A tyrosine, the only aromatic residue in the site, sits on a strand of the target, a putative bacterial pterin-4-alpha-carbinolamine dehydratase. Around it, an antibody Fv meets a surface of strands and a neighbouring helix. All structures and effects described here are computed predictions, and no binding has been measured.

Target sequence: MTELAQQKCQPYQSGSSPITAEEITALQAKIPDWNLLEYEGIPRLQKLYKFANFQGAIAFTNAVGEAAEKEGHHPALLTEWGKVTVSWWTHDVGGLHQNDFIMAARTDDIYRQQNA

Starting Fv: VH: DVQLQESGPSLVKPSQTLSLTCSVTGDWETLLQLSWIRKFPGNRLEYMGYVDIFGHKKYNPSLKSRISITRDTSKNQYYLDLNSVTTEDTATYYCANGNFAYWGQGTLVTVSA VL: DIVLTQSPATLSVTPGNSVSLSCRASQSLDIFRHWYQQKSHESPRLLIKYGSILASGIPSRFSGSGSGTDFTLSINSVETEDFGMYFCQQRSRRGLTFGGGTKLEIK

Backbone model:
């Protein structure tokens, strides 16, 4: 499990400020394969994962869903035959929080464990 | 790695629709957004808009009534349609991915009577 | 719309010297601040993302700095392959805009 994935998600208040550009620079370096994209003024972390079949894609989706439910912080998941697109952002801050980077790193670890 | 290539007419008459295709090869399934950008004579760049893998679209407000960006999921192709062109639409047109790490080679479109 | 003003418009430099290119925004910018290089007859190439992170494959002689309304691209010890156009870019909910460009040319 990566160092970032081992960090504990922290609580936040609705309306808290998003993380700064300096914080994003440091955190993005730890998950370089994630895309930082902007939709309607809100930055999001996105990554596409590939699988041999739909069954593997569904299993991954469920594993990410379980991890999300445990932390009370939820992604968008699009599951298709042989692929899953995962998006993390924090709606209540209108952008990214450190938790989004933590969960992105955990999503990578779930993929490695399932597809090693 | 993803490779992008623009194609379409190099000459379009005023009032017609400019239609361009962006063809995607390589690891095309990892392409999350496809954007169109144009460069005018005099080196000014203008962002035109995007479409993503979910069909979500966003256009530059300056073009909103004239522009359509679409995707053909079966052919790994993306399309730009710009209606009612004028000579001010003469530019080199590029497609690029959402984080602008990959760009096509660009295609010069001249709008002239 | 957020206007990005680049200066100087043209910068003449002898290879081996260092240079800085300026980009000034009409409003304070958030995290989506980027720099691109475009050489003659080529497409734009991403150099710096989020103000200071080198894009993949970009030499360490390139660096980015700045915050708020002002940000800078620096090239330490310019090489002959560095000549061309440089553009800054921002993305926000007000839209995505580019600067007018700086031409880096041999002195």
């Amino acid at each position: 499990m990566t160092e970032l994935a081992q960090q504990k998600c922290q609580p936040y208040q609705s309306g808290s400020s998003p993380i700064t550009a300096e914080e994003i620079t440091a955190l993005q370096a730890k998950i370089p394969d994630w895309n930082l994209l902007e939709y309607e003024g809100i930055p999001r972390l996105q990554k596409l994962y590939k699988f041999a079949n739909f069954q593997g894609a569904i299993a991954f989706t469920n594993a990410v869903g379980e991890a999300a439910e445990k932390e009370g912080h939820h992604p968008a998941l699009l599951t298709e035959w042989g692929k899953v697109t995962v998006s993390w952002w924090t709606h209540d801050v209108g952008g990214l929080h450190q938790n989004d980077f933590i969960m992105a790193a955990r999503t990578d670890d779930i993929y490695r464990q399932q597809n090693a | 790695d993803v490779q992008l290539q623009e194609s379409g007419p190099s000459l379009v008459k005023p009032s017609q629709t400019l239609s361009l295709t962006c063809s995607v090869t390589g690891d095309w399934e990892t392409l999350l957004q496809l954007s169109w950008i144009r460069k005018f004579p005099g080196n000014r760049l203008e962002y035109m808009g995007y479409v993503d893998i979910f069909g979500h679209k966003k256009y530059n407000p300056s073009l909103k009534s004239r522009i359509s960006i679409t995707r053909d999921t079966s052919k790994n192709q993306y399309y730009l349609d710009l209606n009612s062109v004028t000579t001010e639409d003469t530019a080199t047109y590029y497609c690029a991915n959402g984080n602008f790490a990959y760009w096509g080679q660009g295609t010069l479109v001249t709008v002239s009577a | 719309d957020i206007v990005l003003t680049q200066s100087p418009a043209t910068l003449s430099v002898t290879p081996g010297n260092s240079v800085s290119l300026s980009c000034r925004a009409s409003q304070s910018l958030d995290i989506f601040r980027h720099w691109y290089q475009q050489k003659s007859h080529e497409s734009p190439r991403l150099l710096i993302k989020y103000g200071s992170i080198l894009a993949s494959g970009i030499p360490s002689r390139f660096s980015g700095s700045g915050s708020g309304t002002d940000f800078t691209l620096s090239i330490n010890s310019v090489e002959t392959e560095d000549f061309g156009m440089y553009f800054c870019q921002q993305r926000s909910r007000r839209g995505l805009t580019f600067g007018g460009g700086t031409k880096l040319e041999i002195k």

Numbering is sequential along each chain. Antibody residues carry VH or VL, and unprefixed residues belong to the target. At the start, VH lies against the strands, reaching Y39, L37 and L78, while VL spans the helix at A21 to T25 and the strand at L36 to E38. Each design is compared with the baseline, the best design so far.

## Design 1: VH 98 and VL 93

With G to N at VH position 98 and R to K at VL position 93, computed binding holds steady. VH N98, in CDR-H3, takes over the hydrogen bond to N35 from VH N99, which now bonds to the L36 backbone. VL K93 rests against G41 as the arginine does, and VH Y50 loses Y39, perhaps offsetting any gain. The starting Fv remains the baseline.

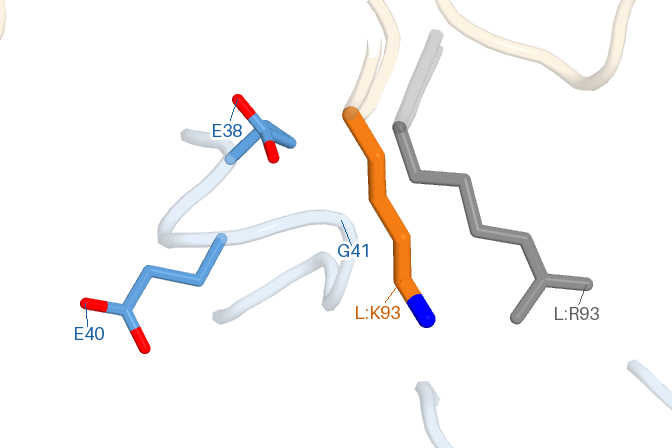
R to K at VL position 93 near E38, E40 and G41, with the old side chain gray, the new one orange and target residues blue. The close-ups each come from a single predicted structure, whose polar contacts are dashed; the discussion ignores those that don't recur across predictions.

## Design 2: VH 53, VH 54 and VL 91

Replacing I to V at VH position 53, F to W at VH position 54 and R to G at VL position 91 is expected to help. In CDR-H2, the phenylalanine covers only L78 and T85, whereas tryptophan also reaches A76, L77 and S87 and hydrogen bonds to Q46. The valine touches L78 instead of T85, and VL G91 gives up a salt bridge with E38. The broader ring plausibly outweighs that loss, although no replacement is isolated here. All three enter the baseline.

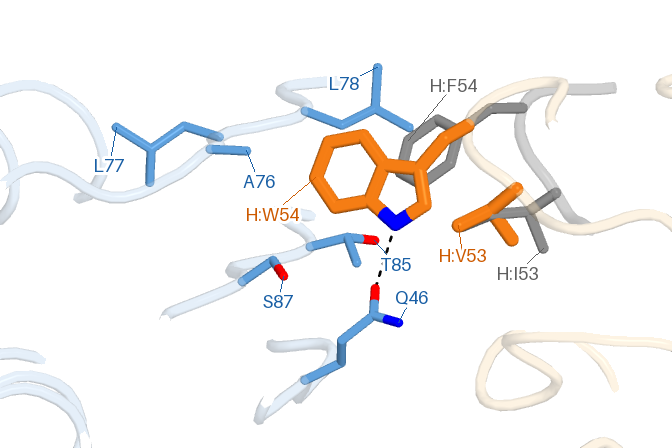
F to W at VH position 54 and I to V at VH position 53, beside Q46, L78, T85 and S87.

## Design 3: VH 98 and VL 93

On the new baseline, G to N at VH position 98 and R to K at VL position 93 make computed binding go up. Again an amide replaces a glycine that only grazes L37, bonding to N35 while VH N99 turns to the L36 backbone. VL K93 keeps G41, and VH V53 loosens from L78. The contacts do not clearly explain the difference from design 1, but the effect appears to depend on context. Both replacements are kept.

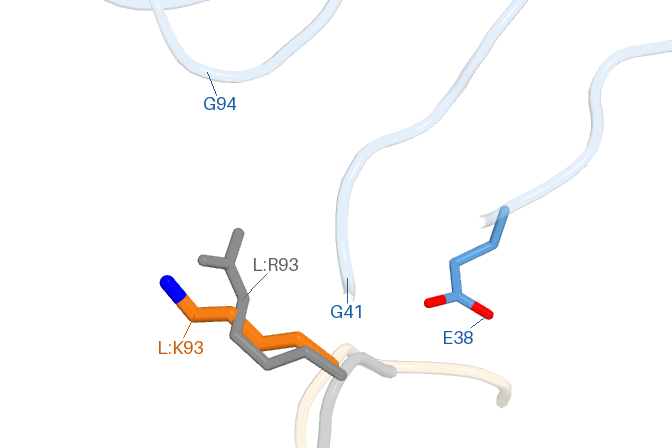
R to K at VL position 93, with E38, G41 and G94.

## Design 4: VH 53 and VL 31

Computed binding goes down sharply with V to F at VH position 53 and I to R at VL position 31. The complex can no longer be modelled reliably. In the baseline, VL I31 of CDR-L1 lies on a nonpolar patch of A21, I24, L36 and P43, probably a poor place for a charge. The phenylalanine might also crowd L78 and T85. Neither is retained.

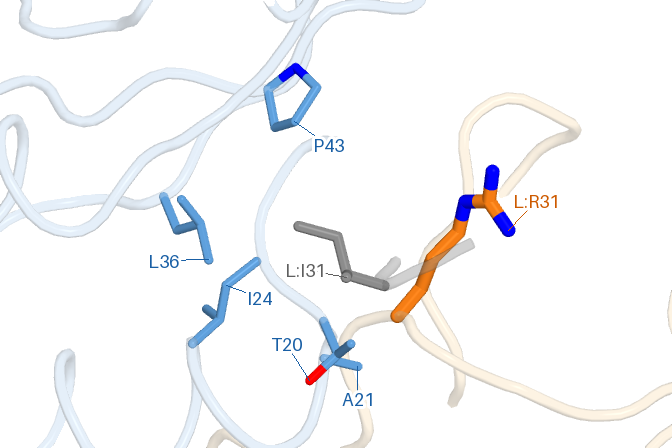
I to R at VL position 31, near A21, I24, L36 and P43.

## Design 5: VL 52, 92 and 94

Three VL replacements, S to L at position 52, S to G at position 92 and R to S at position 94, leave computed binding about level. The serine at VL 52 skims T25, and leucine reaches A21 on the same helix. The two CDR-L3 positions make no lasting target contact before or after, which may explain their tolerance. The baseline stands.

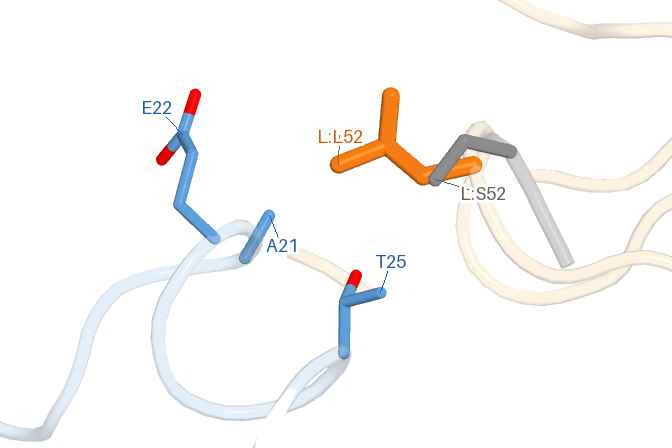
S to L at VL position 52, beside A21, E22 and T25.

## Design 6: VH 32, VH 50 and VL 31

Little change in binding is expected from L to I at VH position 32, Y to F at VH position 50 and I to L at VL position 31. VH I32 trades N35 for K47 and T85. VH F50, lacking a hydroxyl, exchanges a hydrogen bond to the E38 backbone for contact with Y39. VL L31 keeps the nonpolar patch except P43, and VH V53 settles against L78 and T85. These exchanges seem to balance, and none is adopted.

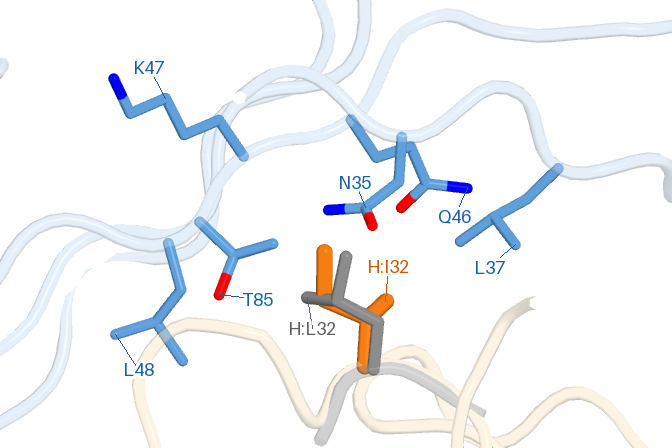
L to I at VH position 32, among N35, L37, Q46, K47 and T85.

## Design 7: VH 50, VH 54 and VL 31

Together, Y to F at VH position 50, W to F at VH position 54 and I to K at VL position 31 are expected to hurt severely. No dependable binding geometry emerges. Since design 6 tolerates VH F50, suspicion falls on the smaller ring over L78 and on another positive charge at the A21 and I24 patch. The baseline is unchanged.

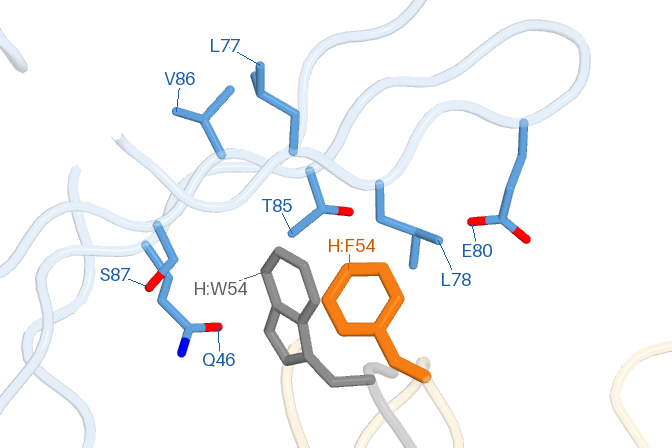
W to F at VH position 54, with the variant laid onto the earlier design's pose near Q46, L78, T85 and S87.

## Design 8: VH 29, VL 31 and VL 92

Computed binding goes up with E to D at VH position 29, I to V at VL position 31 and S to G at VL position 92. The shorter acid preserves the salt bridge with K50, valine keeps A21, I24 and L36 but releases P43, and glycine just brushes E38. Elsewhere, VH V53 gains T85 and the VL Y50 backbone hydrogen bonds to T25. Smaller side chains may let the Fv seat more closely, though credit cannot be divided. This becomes the baseline.

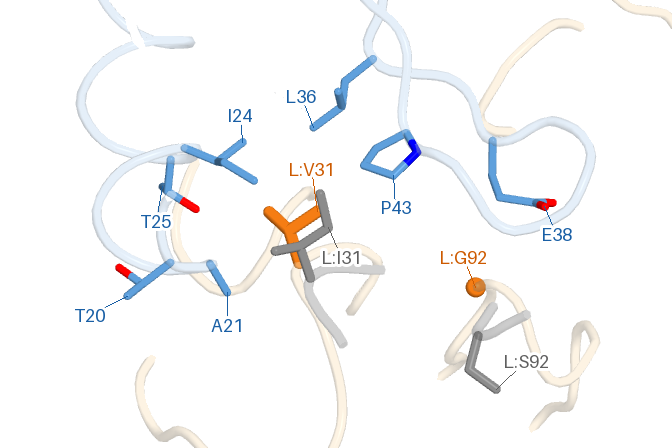
I to V at VL position 31 and S to G at VL position 92, with A21, I24, L36 and E38.

## Design 9: VH 53, VL 32 and VL 50

V to A at VH position 53, F to W at VL position 32 and Y to H at VL position 50 send computed binding far down. Alanine loses T85, while tryptophan meets the same residues as VL F32. Histidine, in CDR-L2, retains the T25 bond and touches L36, but lacks the tyrosine's contact with Q28 and its hydrogen bond to the L36 backbone. Shorter reach at VH 53 and VL 50 is a likely cause. All three are discarded.

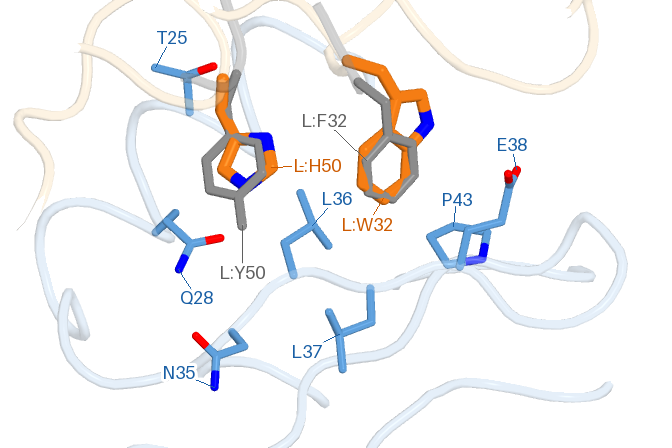
F to W at VL position 32 and Y to H at VL position 50, near T25, Q28, L36 and E38.

## Design 10: VH 54 and VL 93

The reversions W to F at VH position 54 and K to R at VL position 93 are expected to hurt. Phenylalanine retreats to L78 and T85, losing A76, L77, S87 and the Q46 hydrogen bond. Either basic residue at VL 93 touches G41, so the missing indole is the likelier explanation. The baseline keeps both its residues.

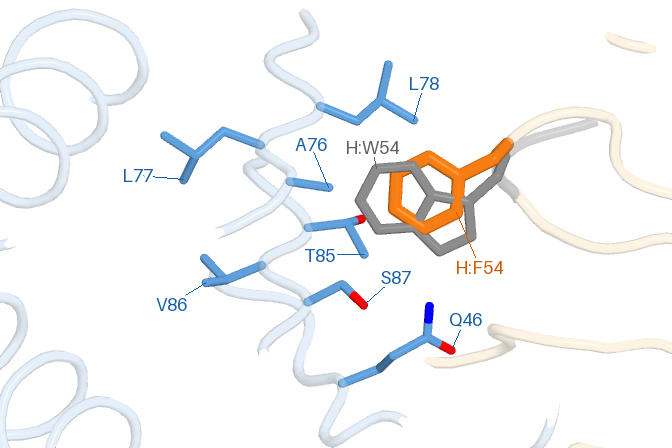
W to F at VH position 54, over Q46, A76, L78, T85 and S87.

## Design 11: VL 31, 33 and 92

Computed binding goes down when VL carries V to F at position 31, R to K at position 33 and G to N at position 92. Phenylalanine adds bulk without new partners on the nonpolar patch, and asparagine stays marginal to E38. Lysine loses the arginine's salt bridge with E22, suggesting that reach matters as well as charge. The set is dropped.

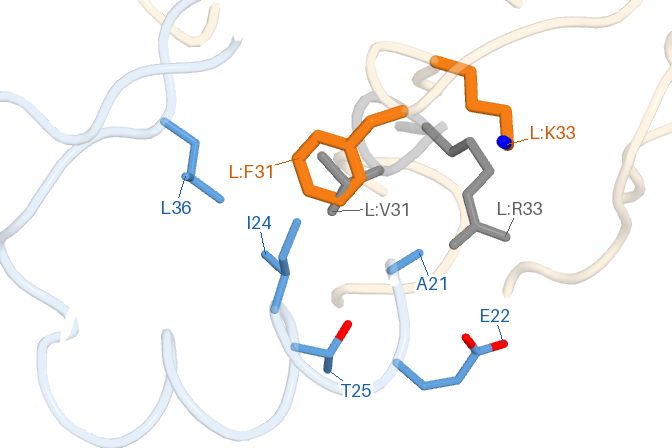
V to F at VL position 31 and R to K at VL position 33, beside A21, E22, I24 and L36.

## Design 12: VH 58 and VL 50

K to G at VH position 58, paired with Y to W at VL position 50, is expected to hurt greatly. Glycine removes a salt bridge with E38. Tryptophan still touches L36, but loses Q28 and the hydrogen bonds to T25 and the L36 backbone. Either set of polar losses could be responsible, and the baseline holds.

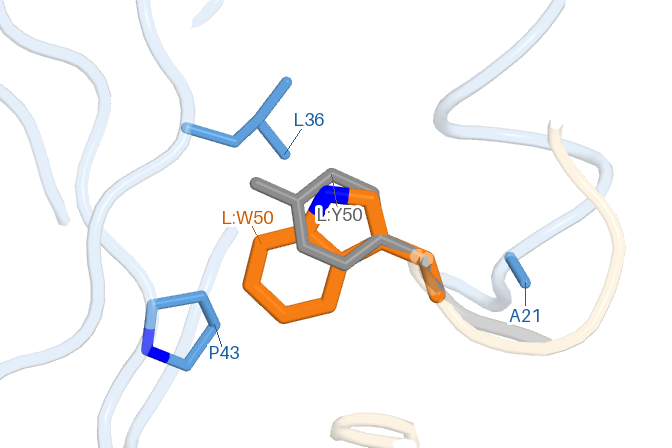
Y to W at VL position 50, with the old binder laid onto the new pose near A21, L36 and P43.

## Design 13: VL 32 and 50

In VL, F to I at position 32 and Y to N at position 50 bring computed binding down. Isoleucine keeps L36 but loses L37, E38 and P43. Asparagine retains the T25 bond and bonds to Q28, yet leaves L36. New contacts, including a salt bridge from VH D27 to K50, may soften the loss of both rings. Neither replacement is carried forward.

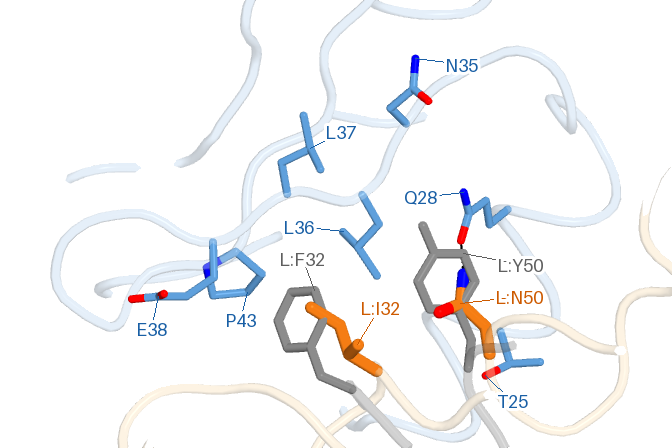
Y to N at VL position 50 and F to I at VL position 32, with T25, Q28, L36 and P43.

## Design 14: VH 54, VL 32 and VL 50

With W to Y at VH position 54, F to W at VL position 32 and Y to F at VL position 50, computed binding goes down steeply. VH Y54 bonds to S87 and touches L78 but covers much less of the strands, and VH V53 leaves T85. VL W32 preserves its partners, while VL F50 keeps only L36. Both halves of the interface appear to loosen, and the baseline stays.

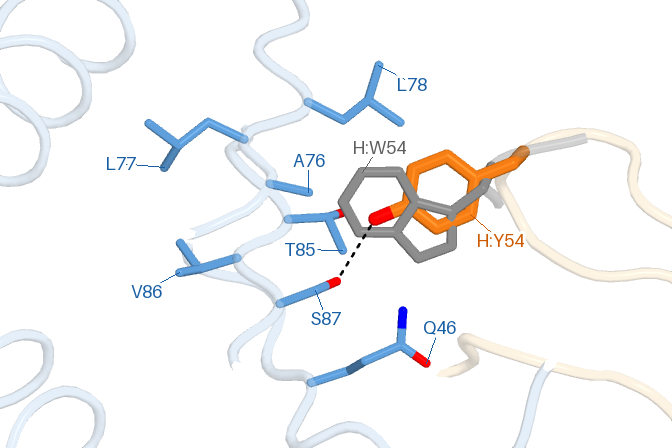
W to Y at VH position 54, near Q46, L78, T85 and S87.

## Design 15: VH 54, VL 32 and VL 93

A large drop in computed binding follows W to Q at VH position 54, F to W at VL position 32 and K to L at VL position 93. Glutamine reaches only L78, making no bond to Q46, and VH V53 again loses T85. VL W32 slips off L37 and E38, while VL L93 keeps G41. A flexible amide seems a poor substitute for the flat indole. None is kept.

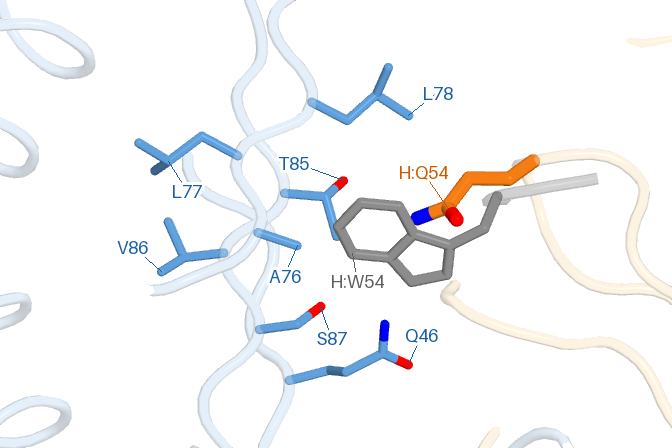
W to Q at VH position 54, beside Q46, L78 and T85.

## Design 16: VL 31, 32 and 50

The VL replacements V to I at position 31, F to L at position 32 and Y to F at position 50 are expected to hurt badly. The Fv shifts on the target. VL I31 and VL L32 both leave L36, and VL F50 moves toward L37 and P43 without the tyrosine's hydrogen bonds. VH L32 loses N35 and L37, despite a new salt bridge from VH D29 to K83. The hydroxyl may help fix the orientation. The baseline is retained.

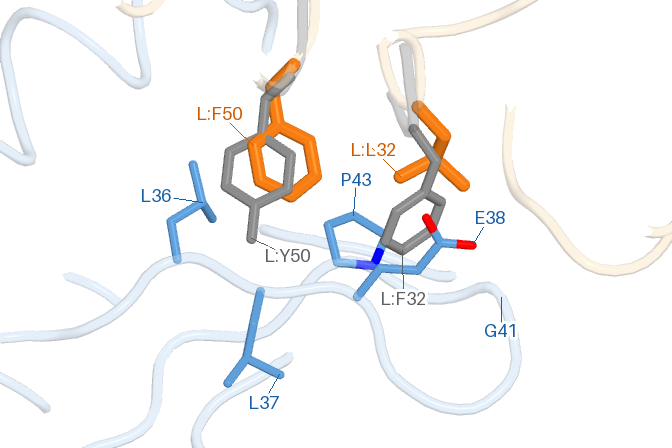
Y to F at VL position 50 and F to L at VL position 32, with the old binder laid onto the new pose near L36, L37, E38 and P43.

## Design 17: VH 50, VH 56 and VL 32

Computed binding is essentially unchanged by Y to F at VH position 50, H to R at VH position 56 and F to L at VL position 32. Either ring at VH 50 only skirts E38 and Y39. Arginine keeps the histidine's contact with Y39 but approaches the like-charged R44. VL L32 holds L36, E38 and P43, and the bond from VH N98 to N35 disappears. Leucine's tolerance here points toward VL F50 as the difficulty in design 16. The baseline does not change.

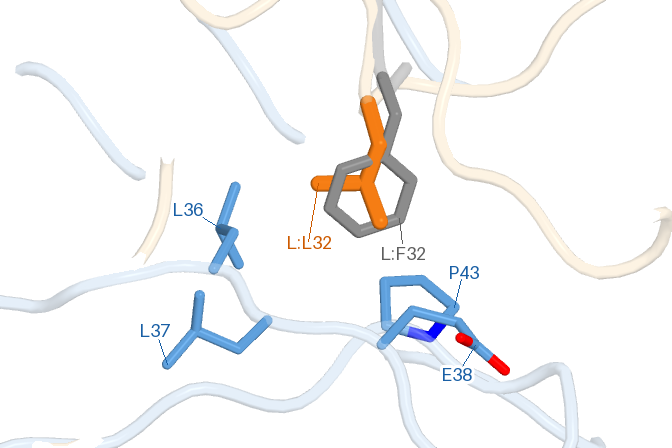
F to L at VL position 32, against L36, L37, E38 and P43.

## The resulting interface

Design 8 is the best overall, combining the replacements of designs 2, 3 and 8. Its interface is modelled with confidence, and its computed binding is far above that of the start.

Final Fv: VH: DVQLQESGPSLVKPSQTLSLTCSVTGDWDTLLQLSWIRKFPGNRLEYMGYVDVWGHKKYNPSLKSRISITRDTSKNQYYLDLNSVTTEDTATYYCANNNFAYWGQGTLVTVSA VL: DIVLTQSPATLSVTPGNSVSLSCRASQSLDVFRHWYQQKSHESPRLLIKYGSILASGIPSRFSGSGSGTDFTLSINSVETEDFGMYFCQQGGKRGLTFGGGTKLEIK

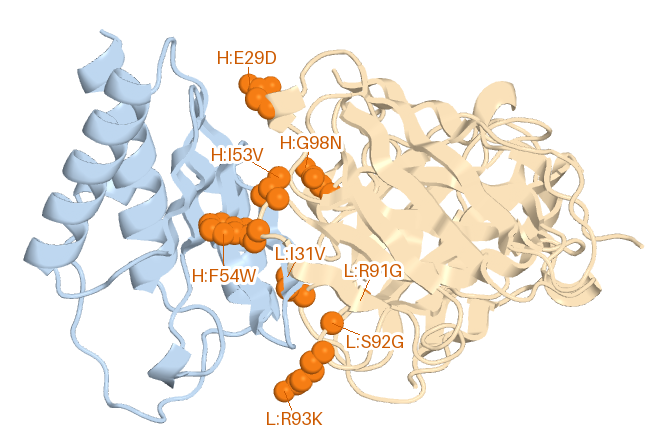
The final complex, with the target pale blue, the Fv pale orange and side chains that differ from the start as orange spheres.

The predictions favor tryptophan at VH 54, covering the strands around L78 and bonding to Q46, and tyrosine at VL 50, linking T25 and Q28 to L36. They favor a compact aliphatic residue at VL 31, valine at VH 53, and phenylalanine or perhaps leucine at VL 32. Around this core, the best model pairs VH D29 with K50, VH K58 with E38 and VL R33 with E22, while VH N98 and VH N99 bond to N35 and the L36 backbone.

Although replacements are only tested in groups, the predictions argue against positive charge or an aromatic ring at VL 31, every tested substitute for VH W54 or VL Y50, and breaking the salt bridges from VH K58 and VL R33. Tryptophan at VL 32 appears only in much poorer designs, whereas VH 50, VL 52 and VL 94 seem more permissive.